# A minibinder at the sheet edge of a ubiquitin-like domain

The binder covers an exposed strand edge, a neighbouring helix and nearby loops of its target, a ubiquitin-like domain-containing protein from Hypocreales. All structures and binding effects described here are computed rather than measured.

Target sequence: MADVDDAHISVRFKHGIHTIYLFVDALAPFSNVTAELIELLTERYPRGLTTSIAPPKTTVISSDSQLAFGALNAPNDPSAGWKKLKVGNGESTPTKLGLKNNSLIAFTVVDDEDDEPEFEVEWPKEDEELYEQ

Starting binder sequence: SIFEKEYKDLKKIEKVEYEIDKNGIVILHFKLKNGSDFIVKFNSKGPKSFPPKIPKEIYDLIVEEIKNQ

Computed backbone of the complex, before any changes:
């Protein structure tokens, strides 16, 4: 049942205080995902993304920005850090990168694809842990 | 889990913007009381192609907002 109409998966993209939930073609080149994300970000955040509130930090996205993407080393433990996804020249697909529905992917702007990105995600400061339910 | 912490704040919505762009793409923009935000952008098939493969908390929020449009 490899029908192309059913190849979309949901992905949560995170940067700073923002979450962007996209439905992407899991079998298409990841460069298509990057282009869709950049288009949305430039349209919705023309003055940039809020990477941090305290201290205040803004990351500007433009149509020619280069992005790096990361996945958690441990799915429920952000303190274990992020691992850069090997998107290459954008020919890898979400499926080849191991993405599944509801995958959590950080992103940030880099000057060079070979740079070591620093992913910054602000998690909500609620009173407590609900993750033991 | 961090998913449950993440979604607890989705119940504290200050504002929701619903839009259908020129290509027929549905975009929901949830602005939360703590200053963070959450965008859902569907594919070209719109909400009727909304896959059931998302967390229940997100799905319920989206469905409720669409009903209010």
């Amino acid at each position: 049942m490899a029908d192309v109409d059913d190849a979309h998966i949901s992905v949560r993209f995170k940067h700073g205080i923002h979450t962007i939930y996209l439905f992407v073609d899991a079998l298409a080149p990841f460069s298509n995902v990057t282009a869709e994300l950049i288009e949305l970000l430039t349209e919705r955040y023309p003055r940039g993304l809020t990477t941090s509130i305290a201290p205040p930090k803004t990351t500007v996205i433009s149509s020619d920005s280069q992005l790096a993407f990361g996945a958690l080393n441990a799915p429920n433990d952000p303190s274990a850090g992020w691992k850069k996804l090997k998107v290459g020249n954008g020919e890898s697909t979400p499926t080849k990168l191991g993405l599944k529905n509801n995958s959590l992917i950080a992103f940030t702007v880099v000057d060079d694809e070979d740079d070591e990105p620093e992913f910054e995600v602000e998690w909500p400061k609620e009173d407590e842990e609900l993750y033991e339910q | 889990s961090i998913f449950e912490k993440e979604y607890k704040d989705l119940k504290k919505i200050e504002k929701v913007e619903y839009e259908i762009d020129k290509n027929g793409i549905v975009i929901l923009h949830f602005k939360l009381k703590n200053g963070s935000d959450f965008i859902v952008k569907f594919n070209s098939k719109g909400p009727k192609s909304f896959p059931p493969k998302i967390p229940k908390e997100i799905y319920d929020l989206i469905v409720e907002e669409i009903k209010n449009q």

Initially, the binder's third strand pairs through its backbone with target Ile17, Thr19 and Tyr21, with binder helices alongside. Each variant is compared with the parent sequence, the best design up to that point. Edited residues always belong to the binder, and their contact partners to the target.

## The paired strand and its flanks

Variant 1 combines F3Y, E6I, N43Y and K53S. Phe3 grazes target Arg12, Glu6 forms salt bridges with Arg12 and Lys14, Asn43 rests on His8 and Phe23, and Lys53 contacts Ser10 and Asn101. The set is predicted to be neutral and is not kept. The pose shifts, and only Tyr43 retains its partners. The contacts do not explain why these losses cost so little.

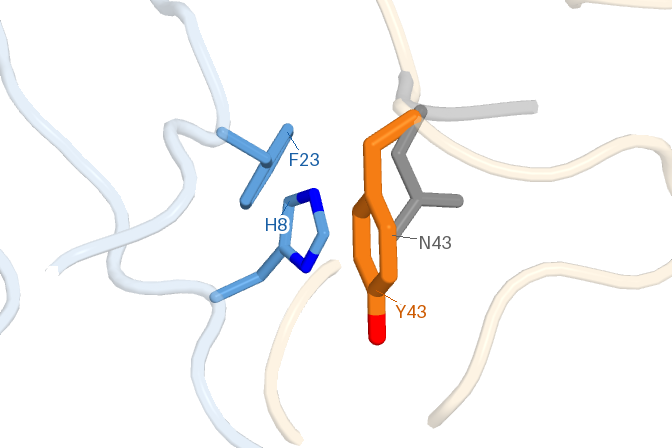
N43Y beside target His8 and Phe23, with the old side chain gray, the new one orange and target residues blue. Each close-up shows one of several predicted models, with close polar atoms joined by dashes; the discussion ignores those that don't recur across predictions.

Variant 2 carries K31I, S36T, F38L and P52R. Ser36 touches target Ile17 and Phe38 lies on Thr19 and Tyr21, while Lys31 and Pro52 lack steady partners. It outperforms the parent sequence in silico, and all four edits are carried forward. Thr36 and Leu38 preserve the old contacts, Arg52 brushes Asn101, and Ile31 stays off the target. Threonine and isoleucine favor strands and may steady the binder's sheet, but no edit is isolated.

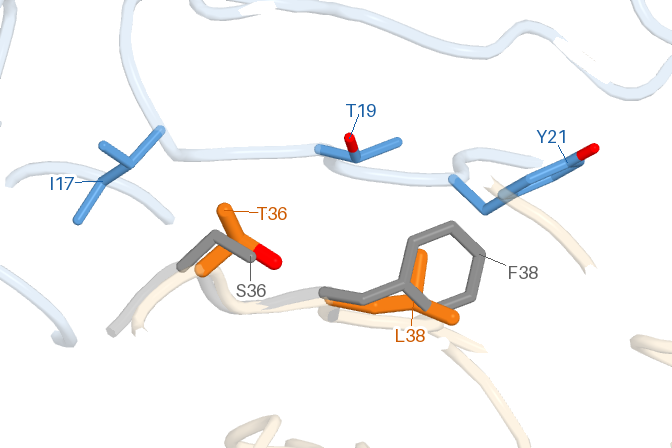
F38L and S36T with target Ile17, Thr19 and Tyr21.

Variant 3 pairs F3Q with K41D. Phe3 now sits against target Leu104 and Trp123, while Lys41 bonds to the Tyr21 backbone, touches Leu22 and forms a salt bridge with Glu36. The prediction is strongly deleterious. Gln3 leaves the hydrophobic patch, and Asp41 keeps the backbone bond but loses the bridge. An acid near Glu36 is probably repelled, though either edit could be responsible.

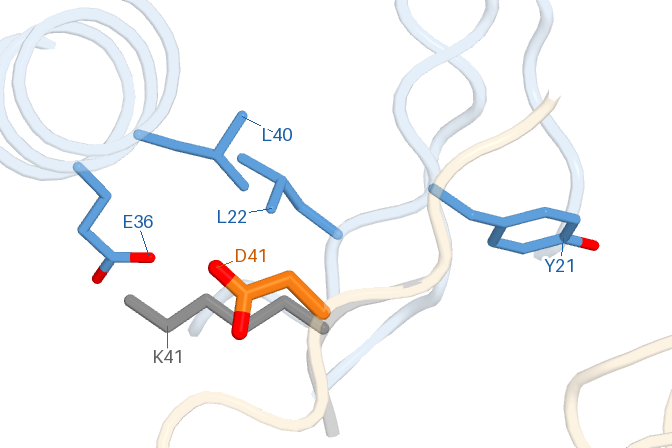
K41D with target Tyr21, Leu22, Glu36 and Leu40.

Variant 4 introduces H29Y, L38S, K41G and P55N. His29 contacts target Arg44 and Tyr45, Leu38 covers Thr19 and Tyr21, Lys41 pairs with Glu36, and Pro55 meets Asn102. It underperforms badly in silico, with no reliable placement. Serine and glycine plausibly strip the pairing strand of packing and rigidity.

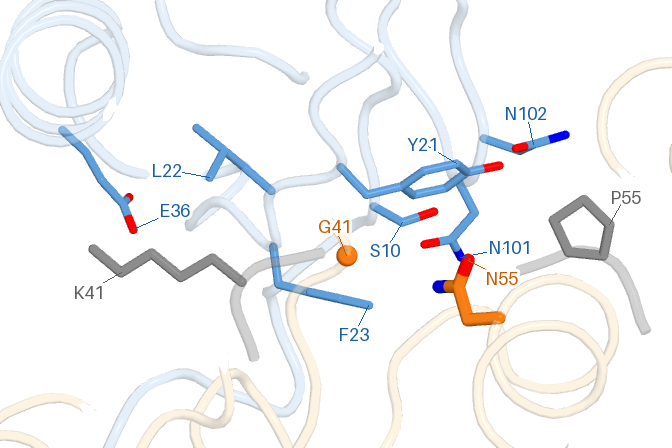
P55N and K41G laid onto the earlier design's pose, with target Ser10, Tyr21, Leu22, Phe23, Glu36, Asn101 and Asn102.

In variant 5, the edits are S1K, E6L, D37I and V40A. Ser1 has no steady partner, Glu6 bridges to target Arg12 and Lys14, and Val40 touches Tyr21. Asp37 pairs with the target strand and hydrogen-bonds to His18 and Tyr45. The predicted effect is severely deleterious, and the binding pose becomes uncertain. Isoleucine cannot make side-chain hydrogen bonds and alanine offers Tyr21 less surface, so both may contribute.

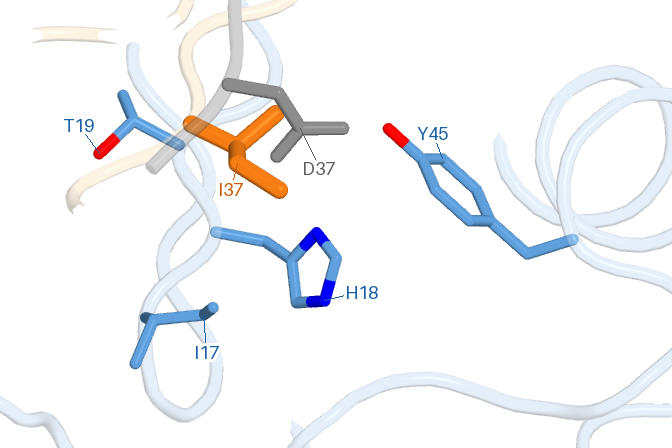
D37I with target Ile17, His18, Thr19 and Tyr45.

## The helices and the face of the sheet

Variant 6 joins E6W to K53T. Glu6 pairs with target Arg12 and Lys14, while Lys53 bonds to Asp5, His8 and Ser10 and lies against Phe23 and Asn101. This variant underperforms in silico. Trp6 rests on Arg12 and Thr19 without salt bridges, and Thr53 keeps only Ser10 and Asn101. Lost charge and reach may matter, although variant 1 tolerates similar losses in a different parent sequence.

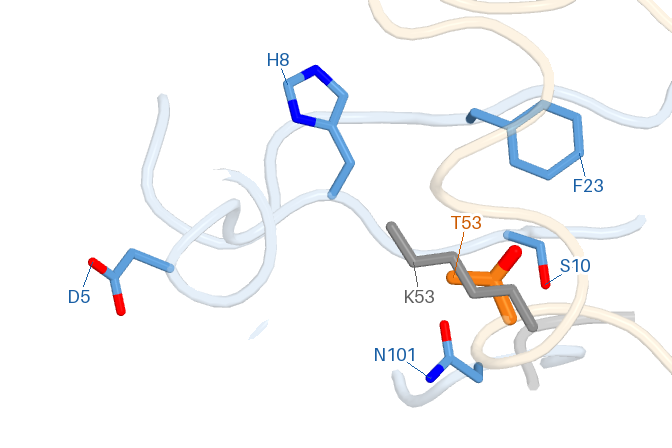
K53T with target Asp5, His8, Ser10, Phe23 and Asn101.

Variant 7 alters a binder loop through I54L and P55Q. Ile54 nestles against target Tyr21 and Phe23, and Pro55 against Asn102. The pair is predicted to be deleterious. Both new residues disengage and the pose shifts, bringing binder Glu65 to Arg12 and Lys14. Proline's rigidity may help hold this loop in place.

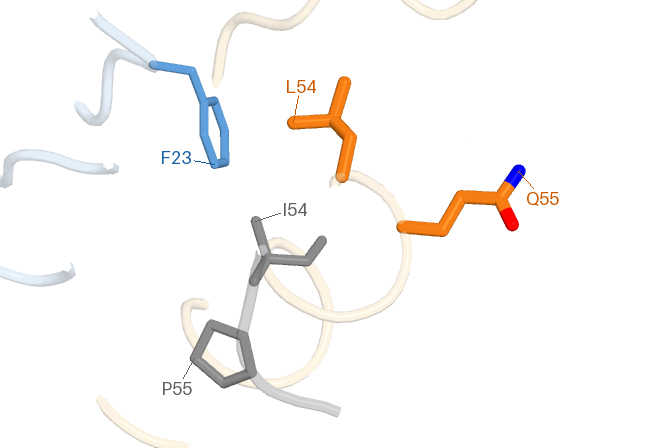
I54L and P55Q near target Phe23, with the old binder laid onto the new pose.

Variant 8 comprises F3K, E6V, L38Y and K41H. Phe3 touches target Leu104 and Trp123, Glu6 engages Arg12 and Lys14, Leu38 covers Thr19 and Tyr21, and Lys41 bridges to Glu36. In silico, it underperforms by a wide margin. In a shifted pose, Lys3 detaches, Val6 only skims the target and Tyr38 loses Tyr21. His41 meets Ile20, Leu40 and Arg44 but forms no bridge to Glu36. As in variant 3, losing aromatic packing and that bridge together appears costly.

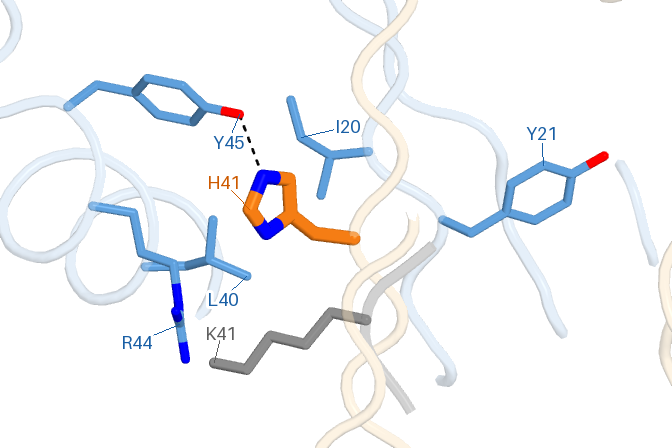
K41H with target Ile20, Tyr21, Leu40, Arg44 and Tyr45, the old binder laid onto the new pose.

Variant 9 applies E6D and K53Q to the glutamate facing target Arg12 and Lys14 and the lysine spanning Asp5, His8, Ser10, Phe23 and Asn101. The result is deleterious in prediction. Asp6 keeps the salt bridges, whereas Gln53 gives up Asp5 and Phe23. This points tentatively to lysine's length or charge, though aspartate also suits a helix less well than glutamate.

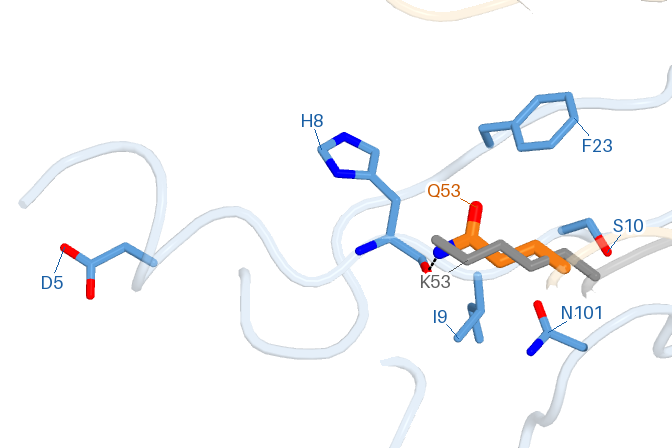
K53Q with target Asp5, His8, Ile9, Ser10, Phe23 and Asn101.

Variant 10 consists of Y7R and L38D. Tyr7 lightly contacts target Arg12 and Asn102, and Leu38 sits on Thr19 and Tyr21. It greatly underperforms in silico, and no trustworthy pose emerges. Burying aspartate against this patch is probably unfavorable, and Arg7 could also be repelled by Arg12.

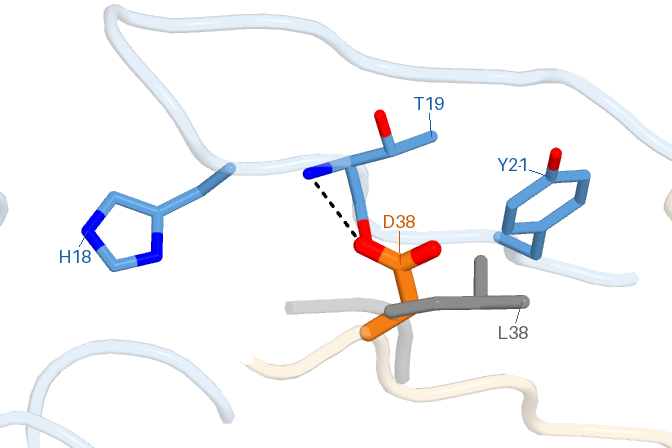
L38D with target His18, Thr19 and Tyr21.

## The target helix and the interface rim

Variant 11 makes the edits E19K and G46K. Glu19 forms a salt bridge with target Arg44, while Gly46 has no steady partner. They are predicted to be beneficial, and both enter the parent sequence. Lys19 bridges to Glu43 instead, and binder Glu17 still pairs with Arg44. Matching both target charges may explain the gain, though Lys46, without steady target contact, could act indirectly.

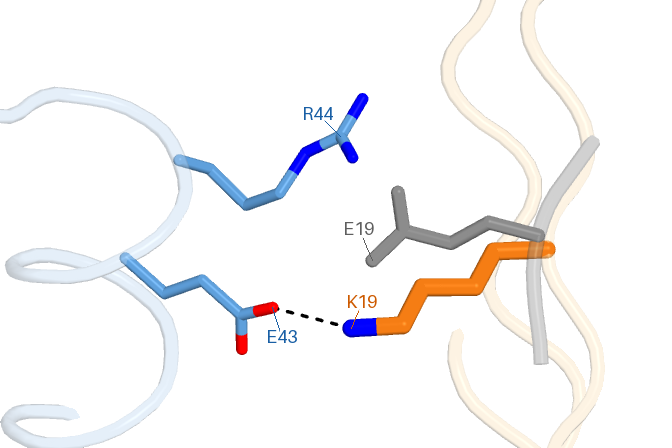
E19K with target Glu43 and Arg44.

Variant 12 brings together F3I, E6K, L38F and F50Y. Here Phe3 touches target Arg12 and Leu104, Glu6 bridges to Arg12 and Lys14, Leu38 meets Thr19, and Phe50 meets Phe23. It underperforms the updated parent sequence in silico. Phe38 covers Thr19 and Tyr21, but the pose shifts and the other edited residues lose contact. Lys6 is likely repelled by the basic patch.

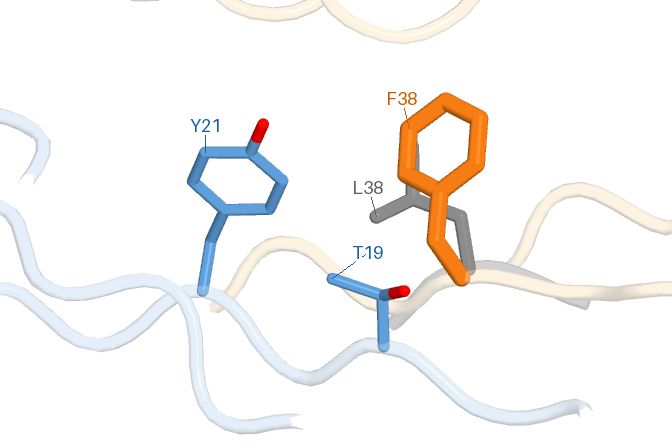
L38F with target Thr19 and Tyr21.

Variant 13 contains I2V, H29K, I39V and I54M. Ile2 rests on target Pro78 and Trp123, His29 bonds to Arg44 and Tyr45, Ile39 pairs with the strand beside Ile20, and Ile54 touches Tyr21 and Phe23. The predicted effect is neutral, so none is adopted. Lys29 keeps only packing on Tyr45, but the hydrophobic replacements retain most contacts, suggesting latitude in their shape.

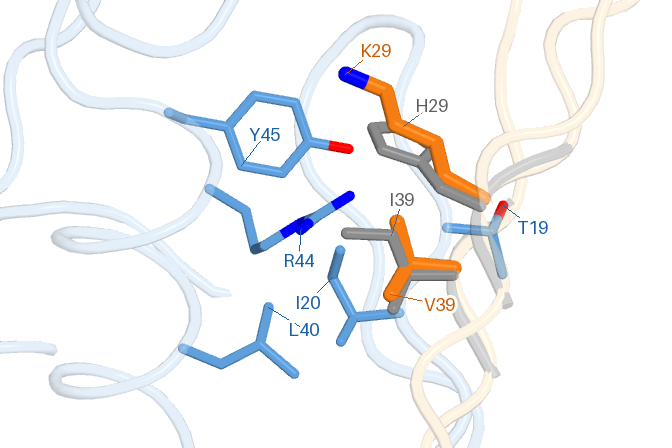
I39V and H29K with target Thr19, Ile20, Leu40, Arg44 and Tyr45.

Variant 14 has K5L, I13V, K19E and F50M. Lys5 lies along target Glu126 and Asp127, Ile13 lacks a steady partner, Lys19 bridges to Glu43, and Phe50 touches Phe23. This combination is predicted to be deleterious. Met50 retains Phe23, but Leu5 loses Asp127 and Glu19 returns to Arg44. Removing lysines from acidic surroundings is a plausible cause, consistent with variant 11.

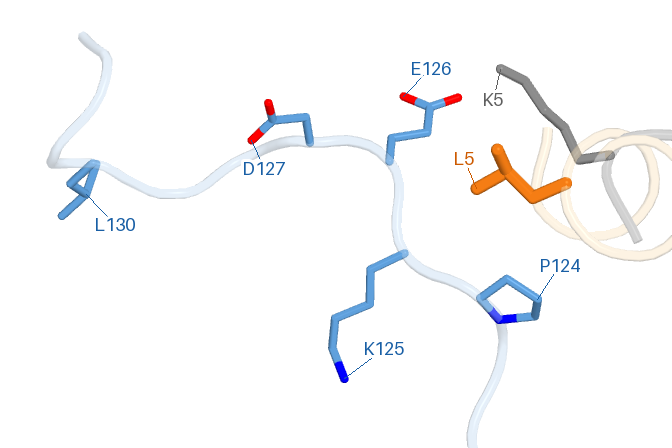
K5L with target Pro124, Lys125, Glu126, Asp127 and Leu130.

Variant 15 couples K8P, at a lysine without steady target contact, with F50M, at the phenylalanine on target Phe23. It performs comparably in silico and is not retained. Pro8 touches Pro124, and Met50 stays on Phe23. The added packing may offset the strain proline usually puts on a helix.

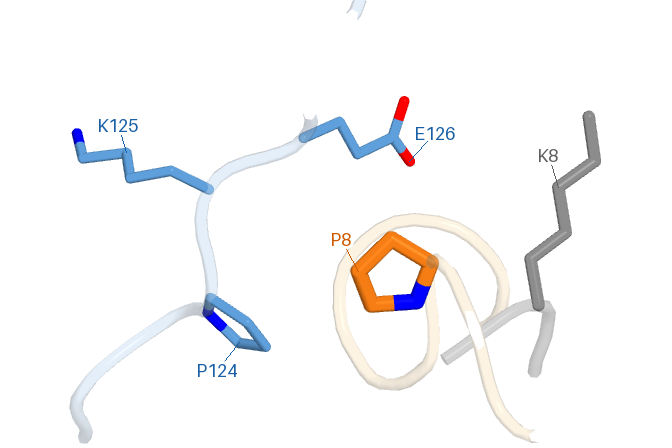
K8P with target Pro124, Lys125 and Glu126.

Variant 16 combines N34Q with F50M. Asn34 has no steady partner, and Phe50 lies on target Phe23. The prediction is sharply deleterious. The pose shifts, Gln34 grazes Ile17, and Met50 leaves Phe23. Since variant 15 tolerates Met50, Asn34 may support the shape of its binder loop, although neither edit is tested alone.

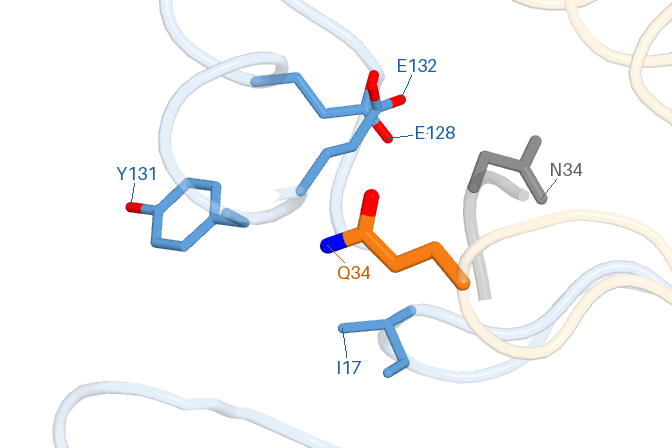
N34Q with target Ile17, Glu128, Tyr131 and Glu132, the old binder laid onto the new pose.

## The interface as a whole

The best design is variant 11, carrying K31I, S36T, F38L, P52R, E19K and G46K. It far outperforms the starting binder in silico, and its interface is predicted with confidence.

Final binder sequence: SIFEKEYKDLKKIEKVEYKIDKNGIVILHFILKNGTDLIVKFNSKKPKSFPRKIPKEIYDLIVEEIKNQ

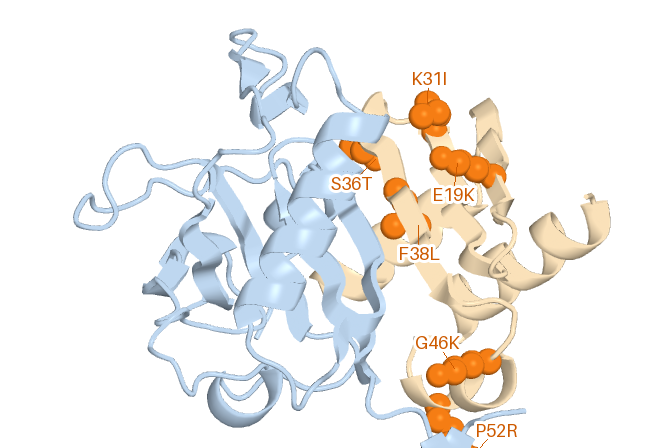
The final complex, with the target pale blue, the binder pale orange and side chains that differ from the start shown as orange spheres.

The predictions favor a binder strand paired through positions 37, 39 and 41 with target Ile17, Thr19 and Tyr21. Along it, they favor Asp37 for hydrogen bonds to target His18 and Tyr45, hydrophobic side chains at 38 to 40, and Lys41 opposite target Glu36. Around it, they favor binder Phe3 near target Leu104, hydrophobic residues at 50 and 54 on target Phe23, and a long Lys53 reaching target His8. The preferred charges are complementary, with binder Glu6 facing Arg12 and Lys14, Glu17 facing Arg44, Lys19 facing Glu43, and Lys5 near Glu126 and Asp127.

Because edits come in groups, these assignments remain inferences. The predictions argue against small polar or acidic residues at binder position 38, like charges facing each other, and replacement of binder Asn34 or Pro55.